The target is a VapB-type antitoxin from Sulfolobaceae.

Target sequence: MVKIKIVREWYEILRRIAQNRKISISEIIIEIMTKEEECLNLPFVSSTSFKEINVSINNKYSKAEIEDKIRYFLFCR

Starting antibody Fv, numbered sequentially along each chain: VH: QVQLQQWGAGLLKPSETLSLTCAVYGGSISKGLWSWIRQPPGKGLEWIGEINHGGNAIYNPSLKSRVTMSVDTSKNQFSLKVSSVTAADTAVYFCARIDFSTRGMAVWGKGTTVTVSS VL: QSVLTQPPSASGTPGQRVSISCSGSSSNIGSRTVWWYQQLPGTAPKLLIFFDKKRPSGVPDRFSGSKSGTSASLAISGLRSEDEADYYCAASDRYSDAMVFGTGTKVTVL

Folding the sequences together gives this model.
């Protein structure tokens, strides 16, 4: 289990995707970390509001790497 | 290994539009993010912007009103235009590839010197 | 425009350790990761450090990065004559997602 902070708007998007795919938020994040080229190209959003979550992911990934891959998946940036 | 080749007009008059092109070899433009950076003589690096293969770009806020980047996926190329140039736009211009593993500018073109006459 | 502030120069003799600071803000270094670039005279920059402290393949481990609060640091241990170059930090801004480079540091080997 790795504890990570995600921009709240990013978390809400991921939560909706997880609900639509009938999988957990942790499972969506695991897929993002393994699929390097897929991205949704959504309009960029960000804020100072964060959601803290526990993820069953390989601890070789830093918080910064996880955040970066989530950003790319959502925004293609 | 990905390599970048860049070209464009090197001498401009004030008010003209700077136009530069960067071709991608040894890889696909769909596999990465693509950036332009400039460096005035004797000065530091200034990021201009970044574009993905779908044509969505983000620009340095201080340059945003004058800058347009584009991608031509059929030619495996991306381009920069800077409108209404002045002497302040005199610089070496670099294109660069942002790879997914480092999210940094891991491959750079050799640079194109652009001079805006007085 | 946001700027990451670096000392204009740093120097050392062969074998010494040199450190370069990079001072930013809560919206960039304080919230996002830091990259370091090396620019040898007359050449394009080269990626030296990514994600605060990771080295790309081929970068010797005598180059190390660190970060604390809104500041980052690059250290060069075992200084060699080929390390004479300009060094730039970089980070993105959390609100605009725009990249910003540091002001640059010229490292001289005495």
């Amino acid at each position: 289990m790795v504890k990570i902070k995600i921009v709240r708007e990013w978390y809400e998007i991921l939560r909706r995707i997880a609900q639509n795919r009938k999988i957990s938020i942790s499972e969506i994040i695991i897929e993002i970390m393994t699929k390097e080229e897929e991205c949704l190209n959504l309009p960029f959003v960000s804020s100072t509001s964060f959601k803290e979550i526990n993820v069953s992911i390989n601890n070789k990934y830093s918080k910064a790497e996880i955040e970066d891959k989530i950003r790319y998946f959502l925004f293609c940036r | 290994q990905v390599q970048l080749q860049q070209w464009g007009a090197g001498l401009l008059k004030p008010s003209e539009t700077l136009s530069l092109t960067c071709a991608v070899y040894g890889g696909s433009i769909s596999k990465g993010l693509w950036s332009w950076i400039r460096q005035p003589p004797g000065k530091g690096l200034e990021w201009i912007g970044e574009i993905n293969h779908g044509g969505n770009a983000i620009y340095n806020p201080s340059l945003k009103s004058r800058v347009t980047m584009s991608v031509d996926t059929s030619k495996n190329q991306f381009s920069l235009k800077v409108s209404s140039v002045t002497a302040a736009d005199t610089a070496v211009y670099f294109c660069a590839r942002i790879d997914f593993s480092t999210r940094g500018m891991a491959v750079w073109g050799k640079g194109t010197t652009v001079t805006v006459s007085s | 425009q946001s700027v990451l502030t670096q000392p204009p120069s740093a120097s050392g003799t062969p074998g010494q350790r040199v450190s370069i600071s990079c001072s930013g803000s809560s919206s960039n270094i304080g919230s996002r990761t830091v990259w370091w670039y090396q620019q040898l005279p007359g050449t394009a920059p080269k990626l030296l450090i990514f994600f605060d402290k990771k080295r790309p393949s081929g970068v010797p481990d005598r180059f190390s990065g660190s970060k604390s609060g809104t500041s980052a640091s690059l250290a060069i241990s075992g200084l060699r004559s080929e390390d004479e170059a300009d060094y730039y930090c970089a980070a993105s801004d959390r609100y605009s997602d725009a990249m910003v480079f540091g002001t640059g540091t010229k490292v001289t080997v005495l």

All structures and binding changes described here are computed predictions, not laboratory measurements.

## Design 1

Relative to the starting antibody, our working design, asparagine in place of heavy Lys31 and tyrosine in place of heavy Arg103 make a far poorer predicted binder. Heavy Lys31 only grazes target Glu37, whereas heavy Arg103 forms a salt bridge with target Asp68 and a hydrogen bond to the backbone of target Arg77. Losing that charge pair is a plausible cause, but the variant cannot be placed reliably on the target.

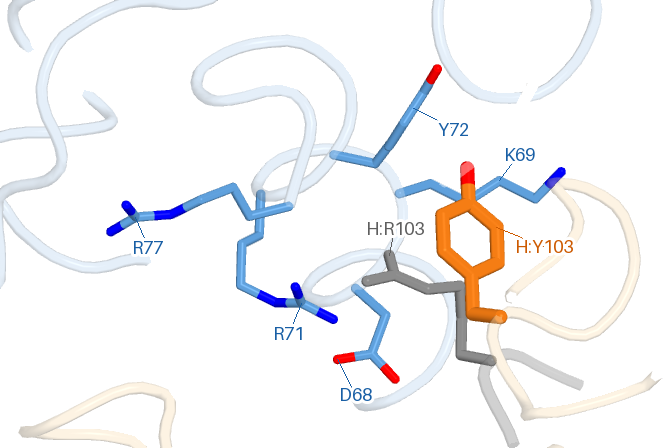
Tyrosine (orange) in place of heavy Arg103 (gray), with target residues including Asp68, Arg71 and Arg77 (blue). The close-ups each come from a single predicted structure, whose polar contacts are dashed; the text goes by what most predictions agree on, which may be fewer bonds.

## Design 2

With histidine in place of both light Arg32 and light Tyr95, and aspartate in place of light Ser96, the antibody is predicted to bind worse than the working design. Removing light Arg32 could ease repulsion with target Arg71, but it also packs there, as light Tyr95 does against target Ser47 and Thr48. The new contacts are too uncertain to interpret.

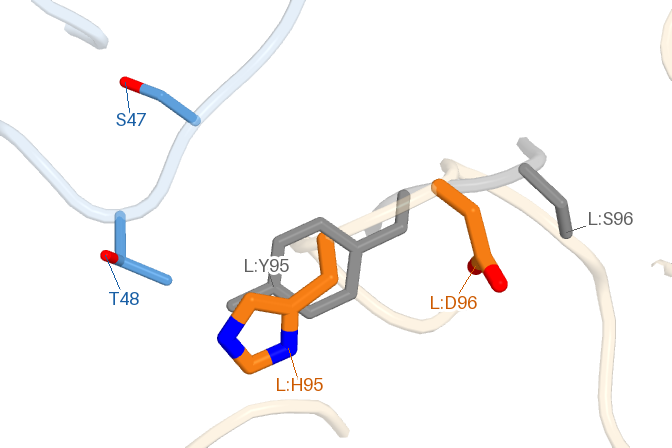
Histidine in place of light Tyr95 and aspartate in place of light Ser96, with target Ser47 and Thr48.

## Design 3

Aspartate in place of heavy Lys31, tyrosine in place of heavy Arg103 and valine in place of light Tyr95 seem to hurt predicted binding badly. No dependable complex emerges. Again, neutral tyrosine cannot keep the salt bridge to target Asp68, and the new aspartate might repel target Glu37.

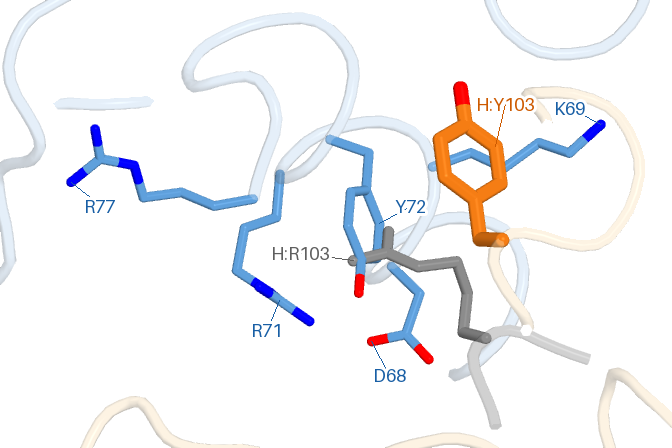
Tyrosine in place of heavy Arg103, with target Asp68, Tyr72 and Arg77.

## Design 4

Binding-wise, the variant with leucine in place of light Arg94 and aspartate in place of light Ser96 is predicted to be severely impaired. Light Arg94 rests on target Phe50 and hydrogen-bonds through its backbone to target Ser46, while light Ser96 has no stable partner. The replacements make the loop more negative, but without a trustworthy structure the cause stays open.

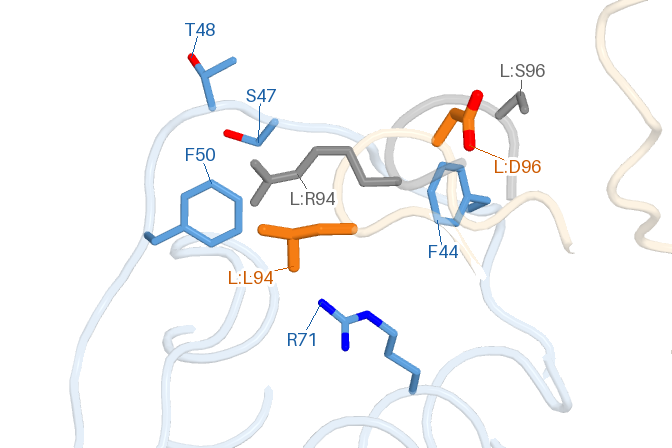
Leucine in place of light Arg94 and aspartate in place of light Ser96, with target Phe44, Phe50 and Arg71.

## Design 5

Relative to the working design, asparagine in place of heavy Lys31, glutamate in place of heavy Phe100 and methionine in place of light Lys54 make a much poorer predicted binder. Its placement is uncertain, but the old contacts suggest two costs. An acid replaces a ring lying against target Glu37 and Tyr72, and methionine cannot keep the salt bridge from light Lys54 to target Glu65.

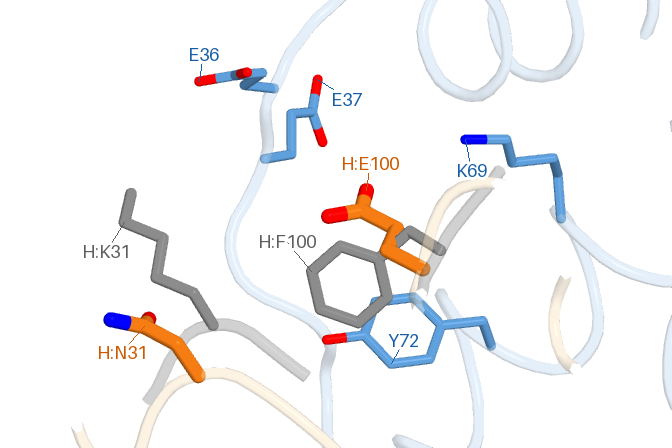
Glutamate in place of heavy Phe100 and asparagine in place of heavy Lys31, with target Glu36, Glu37 and Tyr72.

## Design 6

According to the prediction, the variant with tyrosine in place of light Lys54 and methionine in place of light Arg94 binds far worse than the working design. Its contacts are unresolved. Target Glu65 again loses its positive partner, and packing against target Phe50 may also suffer.

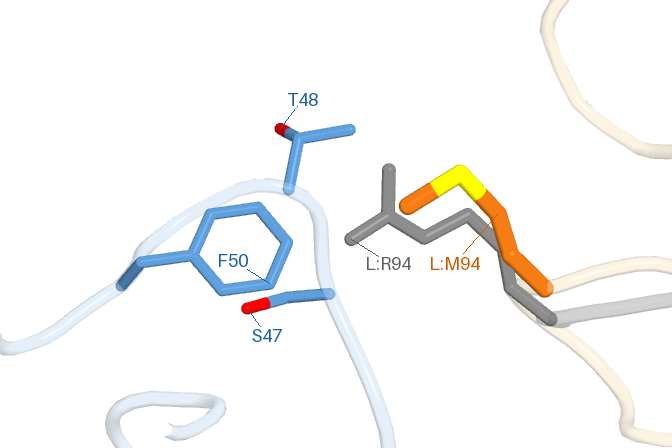
Methionine in place of light Arg94, with target Ser47, Thr48 and Phe50.

## Design 7

Valine in place of heavy Asn52 and phenylalanine in place of heavy Arg103 seem to hurt modelled binding greatly. Heavy Asn52 hydrogen-bonds to target Asn41 and the backbone of target Cys76. Hydrophobic side chains can supply neither those bonds nor the bridge to target Asp68, which may be why no convincing complex appears.

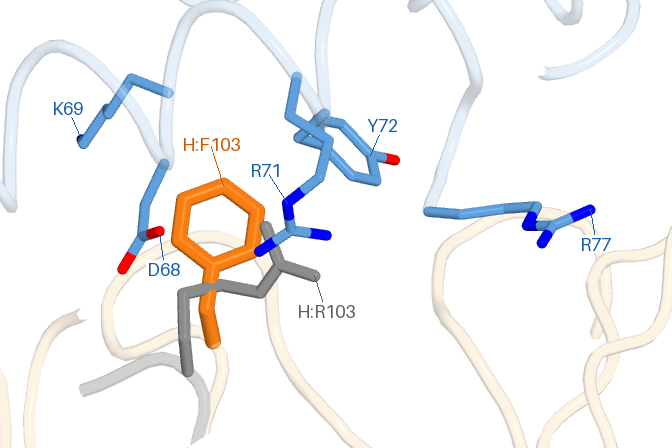
Phenylalanine in place of heavy Arg103, with target Asp68, Arg71 and Arg77.

## Design 8

With methionine in place of both heavy Phe100 and light Phe51, and serine in place of light Asp97, predicted binding is heavily impaired. The variant gives up rings lying against target Tyr72 and Glu65, along with an acid that pairs with target Arg71 and Arg77. Any of these losses could matter, and the new arrangement is uncertain.

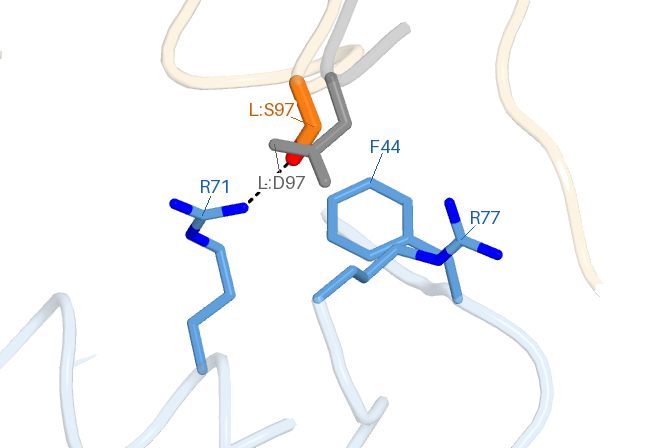
Serine in place of light Asp97, with target Phe44, Arg71 and Arg77.

## Design 9

Relative to the working design, arginine in place of heavy Ser101 and phenylalanine in place of light Tyr95 make a better predicted binder. Heavy Arg101 brushes target Lys69, where serine had no lasting contact, while light Phe95 loses tyrosine's packing against target Ser47 and Thr48. Heavy Phe100 gains contact with target Glu36, so the benefit may be indirect. Both replacements enter the working design.

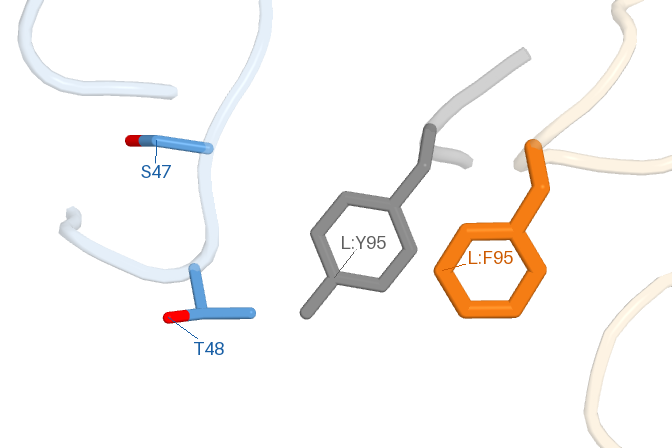
Phenylalanine in place of light Tyr95, with target Ser47 and Thr48.

## Design 10

The variant with isoleucine in place of heavy Leu33, tyrosine in place of heavy Phe100 and glycine in place of light Asp97 is predicted to bind far worse than the new working design. Isoleucine adds contact with target Cys76, and tyrosine with target Tyr72. Glycine, however, trades the salt bridges to target Arg71 and Arg77 for a backbone hydrogen bond to the former. Extra packing apparently cannot make up for those charge pairs.

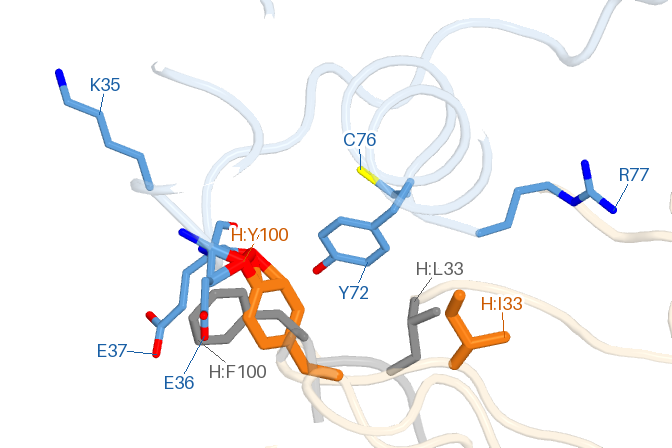
Tyrosine in place of heavy Phe100 and isoleucine in place of heavy Leu33, with target Glu36, Tyr72 and Cys76.

## Design 11

Serine in place of light Arg32, threonine in place of light Asp97 and glycine in place of light Ala98 seem to hurt computed binding. Serine removes a positive charge near target Arg71, and light position 98 stays out of regular contact. Threonine leans on target Phe44 but forfeits the aspartate's salt bridges, probably the main cost.

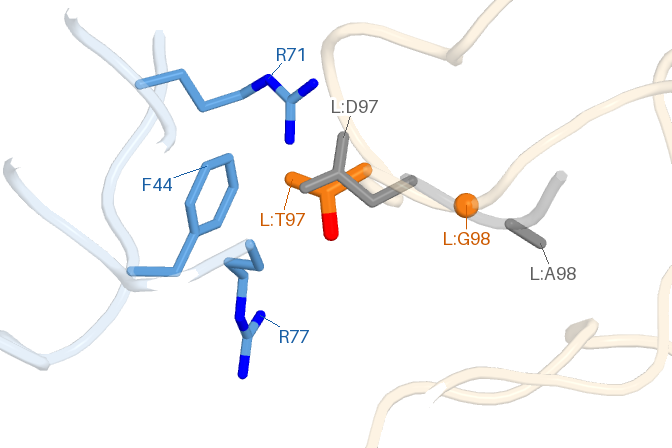
Threonine in place of light Asp97 and glycine in place of light Ala98, with target Phe44, Arg71 and Arg77.

## Design 12

Binding-wise, the variant with serine in place of heavy Asn52, isoleucine in place of heavy Phe100 and arginine in place of light Ser96 is modelled as greatly impaired. The shorter serine loses the hydrogen bond to target Asn41, isoleucine meets target Tyr72 instead of Glu36, and arginine merely skims target Arg71. Heavy Leu33 also leaves target Arg77. A new salt bridge from light Arg32 to target Asp68 appears insufficient to compensate.

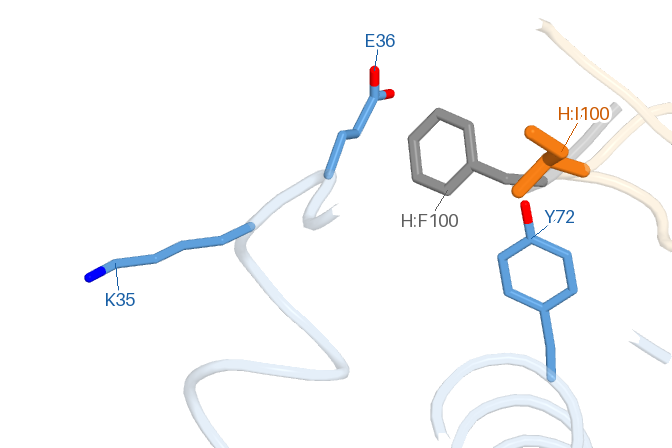
Isoleucine in place of heavy Phe100, with target Lys35, Glu36 and Tyr72.

## Design 13

Relative to the working design, arginine in place of heavy Ile58, tryptophan in place of light Phe51 and glutamate in place of light Asp97 make a poorer predicted binder. Tryptophan gains a hydrogen bond to target Glu65 but loses contact with target Lys69, and arginine brings a like charge beside target Arg77. Glutamate, although acidic, fails to keep the salt bridges to target Arg71 and Arg77, suggesting that length matters as well as charge.

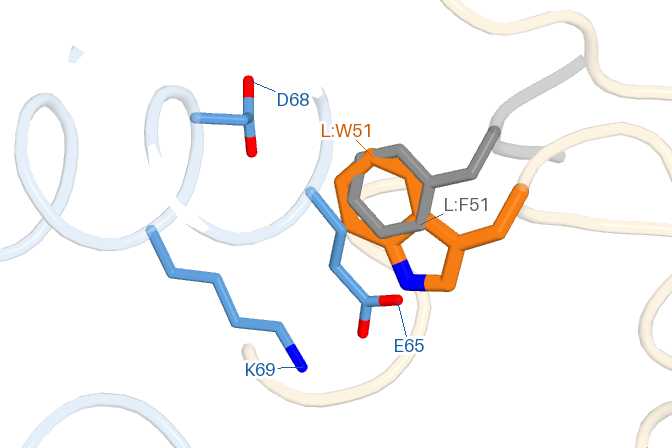
Tryptophan in place of light Phe51, with target Glu65, Asp68 and Lys69.

## Design 14

According to the prediction, the variant with arginine in place of heavy Lys31 and threonine in place of light Ser96 binds much worse. In the current working design, heavy Lys31 forms a salt bridge with target Glu37, whereas arginine only grazes target Glu36. Light position 96 hardly reaches target Arg77 either way. The lost bridge may explain why such conservative replacements cost so much.

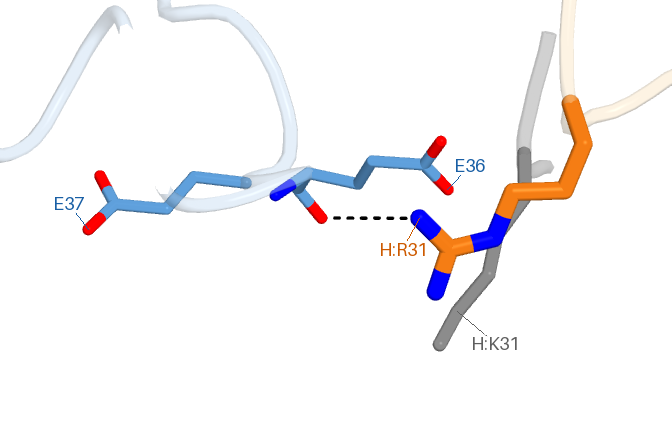
Arginine in place of heavy Lys31, with target Glu36 and Glu37.

## Design 15

Leucine in place of heavy Ile58, serine in place of heavy Arg101 and tyrosine in place of light Phe95 seem to hurt predicted binding severely. The last two undo design 9, and the antibody shifts on the target. Leucine meets target Phe44 rather than Arg77, and tyrosine lies against target Thr48 and Phe50. Heavy Glu50 gains a salt bridge to target Arg71, but heavy Arg103 loses target Asp68 and heavy Leu33 loses target Arg77, apparently a poor exchange.

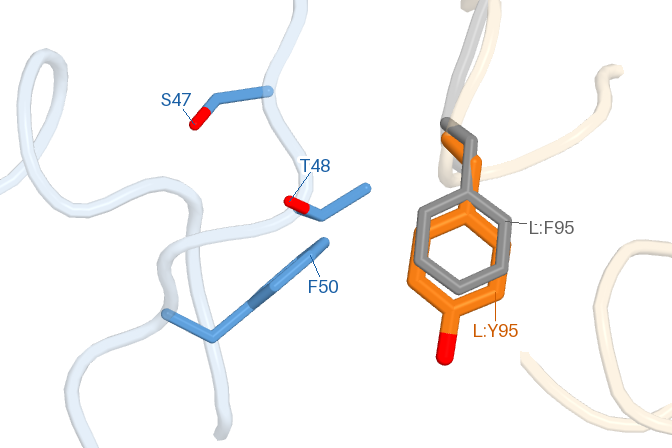
Tyrosine in place of light Phe95, with target Ser47, Thr48 and Phe50, and the old binder overlaid on the new pose.

## Design 16

With valine in place of light Phe51, serine in place of light Arg94 and glycine in place of light Asp97, computed binding is sharply impaired. No reliable structure results. The smaller residues probably sacrifice the ring's broad contact with target Glu65, Asp68 and Lys69, as well as the aspartate's salt bridges.

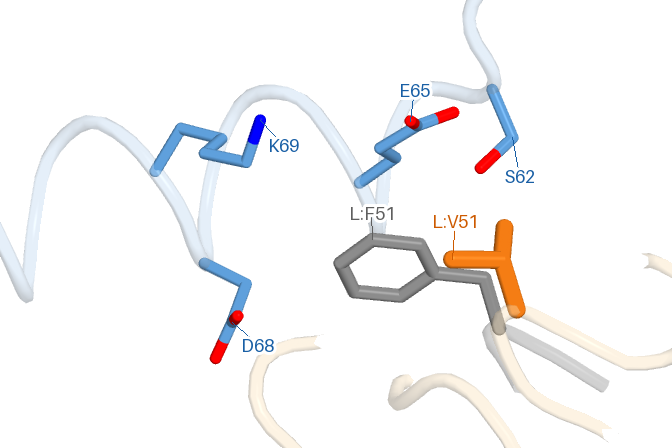
Valine in place of light Phe51, with target Glu65, Asp68 and Lys69.

## Design 17

Relative to the working design, leucine in place of heavy Ile58, alanine in place of light Thr33 and glutamate in place of light Arg94 make a better predicted binder. Leucine loosens contact with target Arg77, as alanine does with target Ala64, and glutamate drops faint contacts with target Ser46, Ser47 and Phe50. Heavy Arg103 no longer sits close to target Arg71, which may ease repulsion, but otherwise the contacts do not explain the gain. All three replacements join the working design.

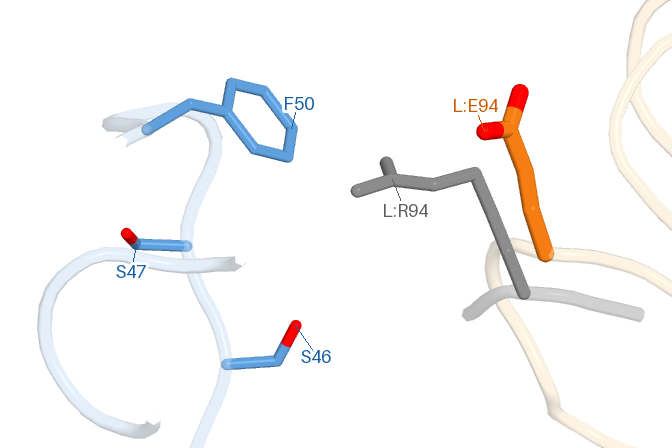
Glutamate in place of light Arg94, with target Ser46, Ser47 and Phe50.

## Design 18

The variant with threonine in place of heavy Ser30, leucine in place of heavy Gly54 and phenylalanine in place of heavy Arg103 is predicted to bind far worse than the working design. The serine and glycine only brush target Glu38 and Asn41, respectively, while the arginine pairs with target Asp68 and lies along target Lys69 and Tyr72. Its loss is the likeliest cause, though the new complex is uncertain.

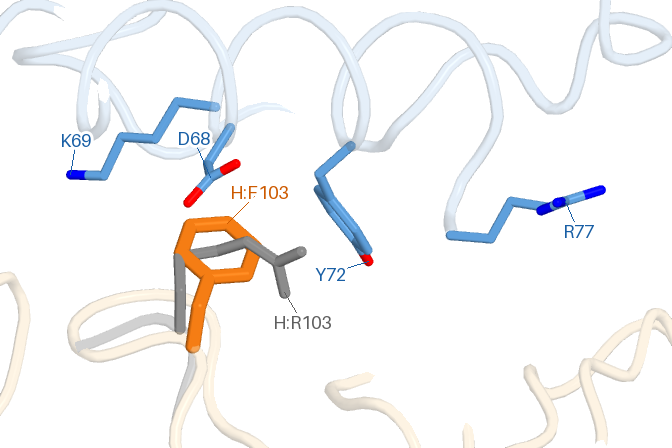
Phenylalanine in place of heavy Arg103, with target Asp68, Lys69 and Tyr72.

## What the predictions favor

Design 17 is the best overall, with a confidently modelled interface and far better predicted binding than the start. It carries heavy Leu58 and Arg101, and light Ala33, Glu94 and Phe95.

Final sequence: VH: QVQLQQWGAGLLKPSETLSLTCAVYGGSISKGLWSWIRQPPGKGLEWIGEINHGGNALYNPSLKSRVTMSVDTSKNQFSLKVSSVTAADTAVYFCARIDFRTRGMAVWGKGTTVTVSS VL: QSVLTQPPSASGTPGQRVSISCSGSSSNIGSRAVWWYQQLPGTAPKLLIFFDKKRPSGVPDRFSGSKSGTSASLAISGLRSEDEADYYCAASDEFSDAMVFGTGTKVTVL

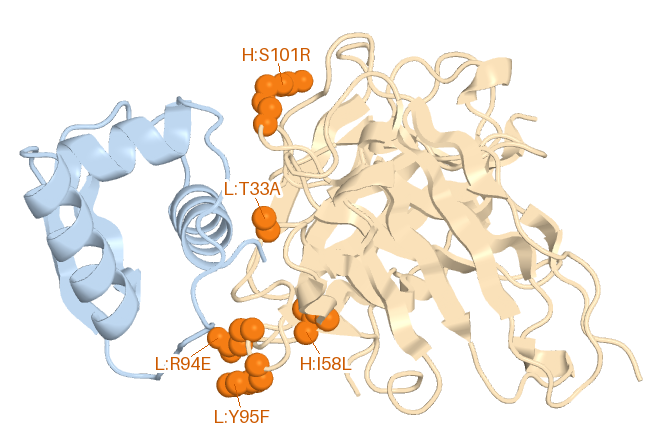
The final complex, with the target pale blue, the binder pale orange and side chains that differ from the start as orange spheres.

Because replacements come in groups, each position's role is an inference. The predictions favor matched charges: arginine at heavy 103 for target Asp68, lysine at light 54 for target Glu65, and a short acid, aspartate, at light 97 for target Arg71 and Arg77. The untested heavy Arg97 also pairs with target Glu36.

For packing, they favor phenylalanine at heavy 100 against target Lys35 and Glu36, phenylalanine at light 51 along the target helix bearing Glu65, Asp68 and Lys69, and leucine at heavy 33 against target Tyr72, Cys76 and Arg77. Polar side chains add hydrogen bonds, from heavy Asn52 and Asn56 to target Asn41 and from heavy His53 to target Glu38.

They argue against aromatic residues at heavy 103, against replacing light Asp97 or heavy Lys31 even with the same charge, and against giving up the amide at heavy 52. The predicted gains come from changing lightly engaged positions while the central salt bridges, rings and hydrogen-bonding side chains stay in place.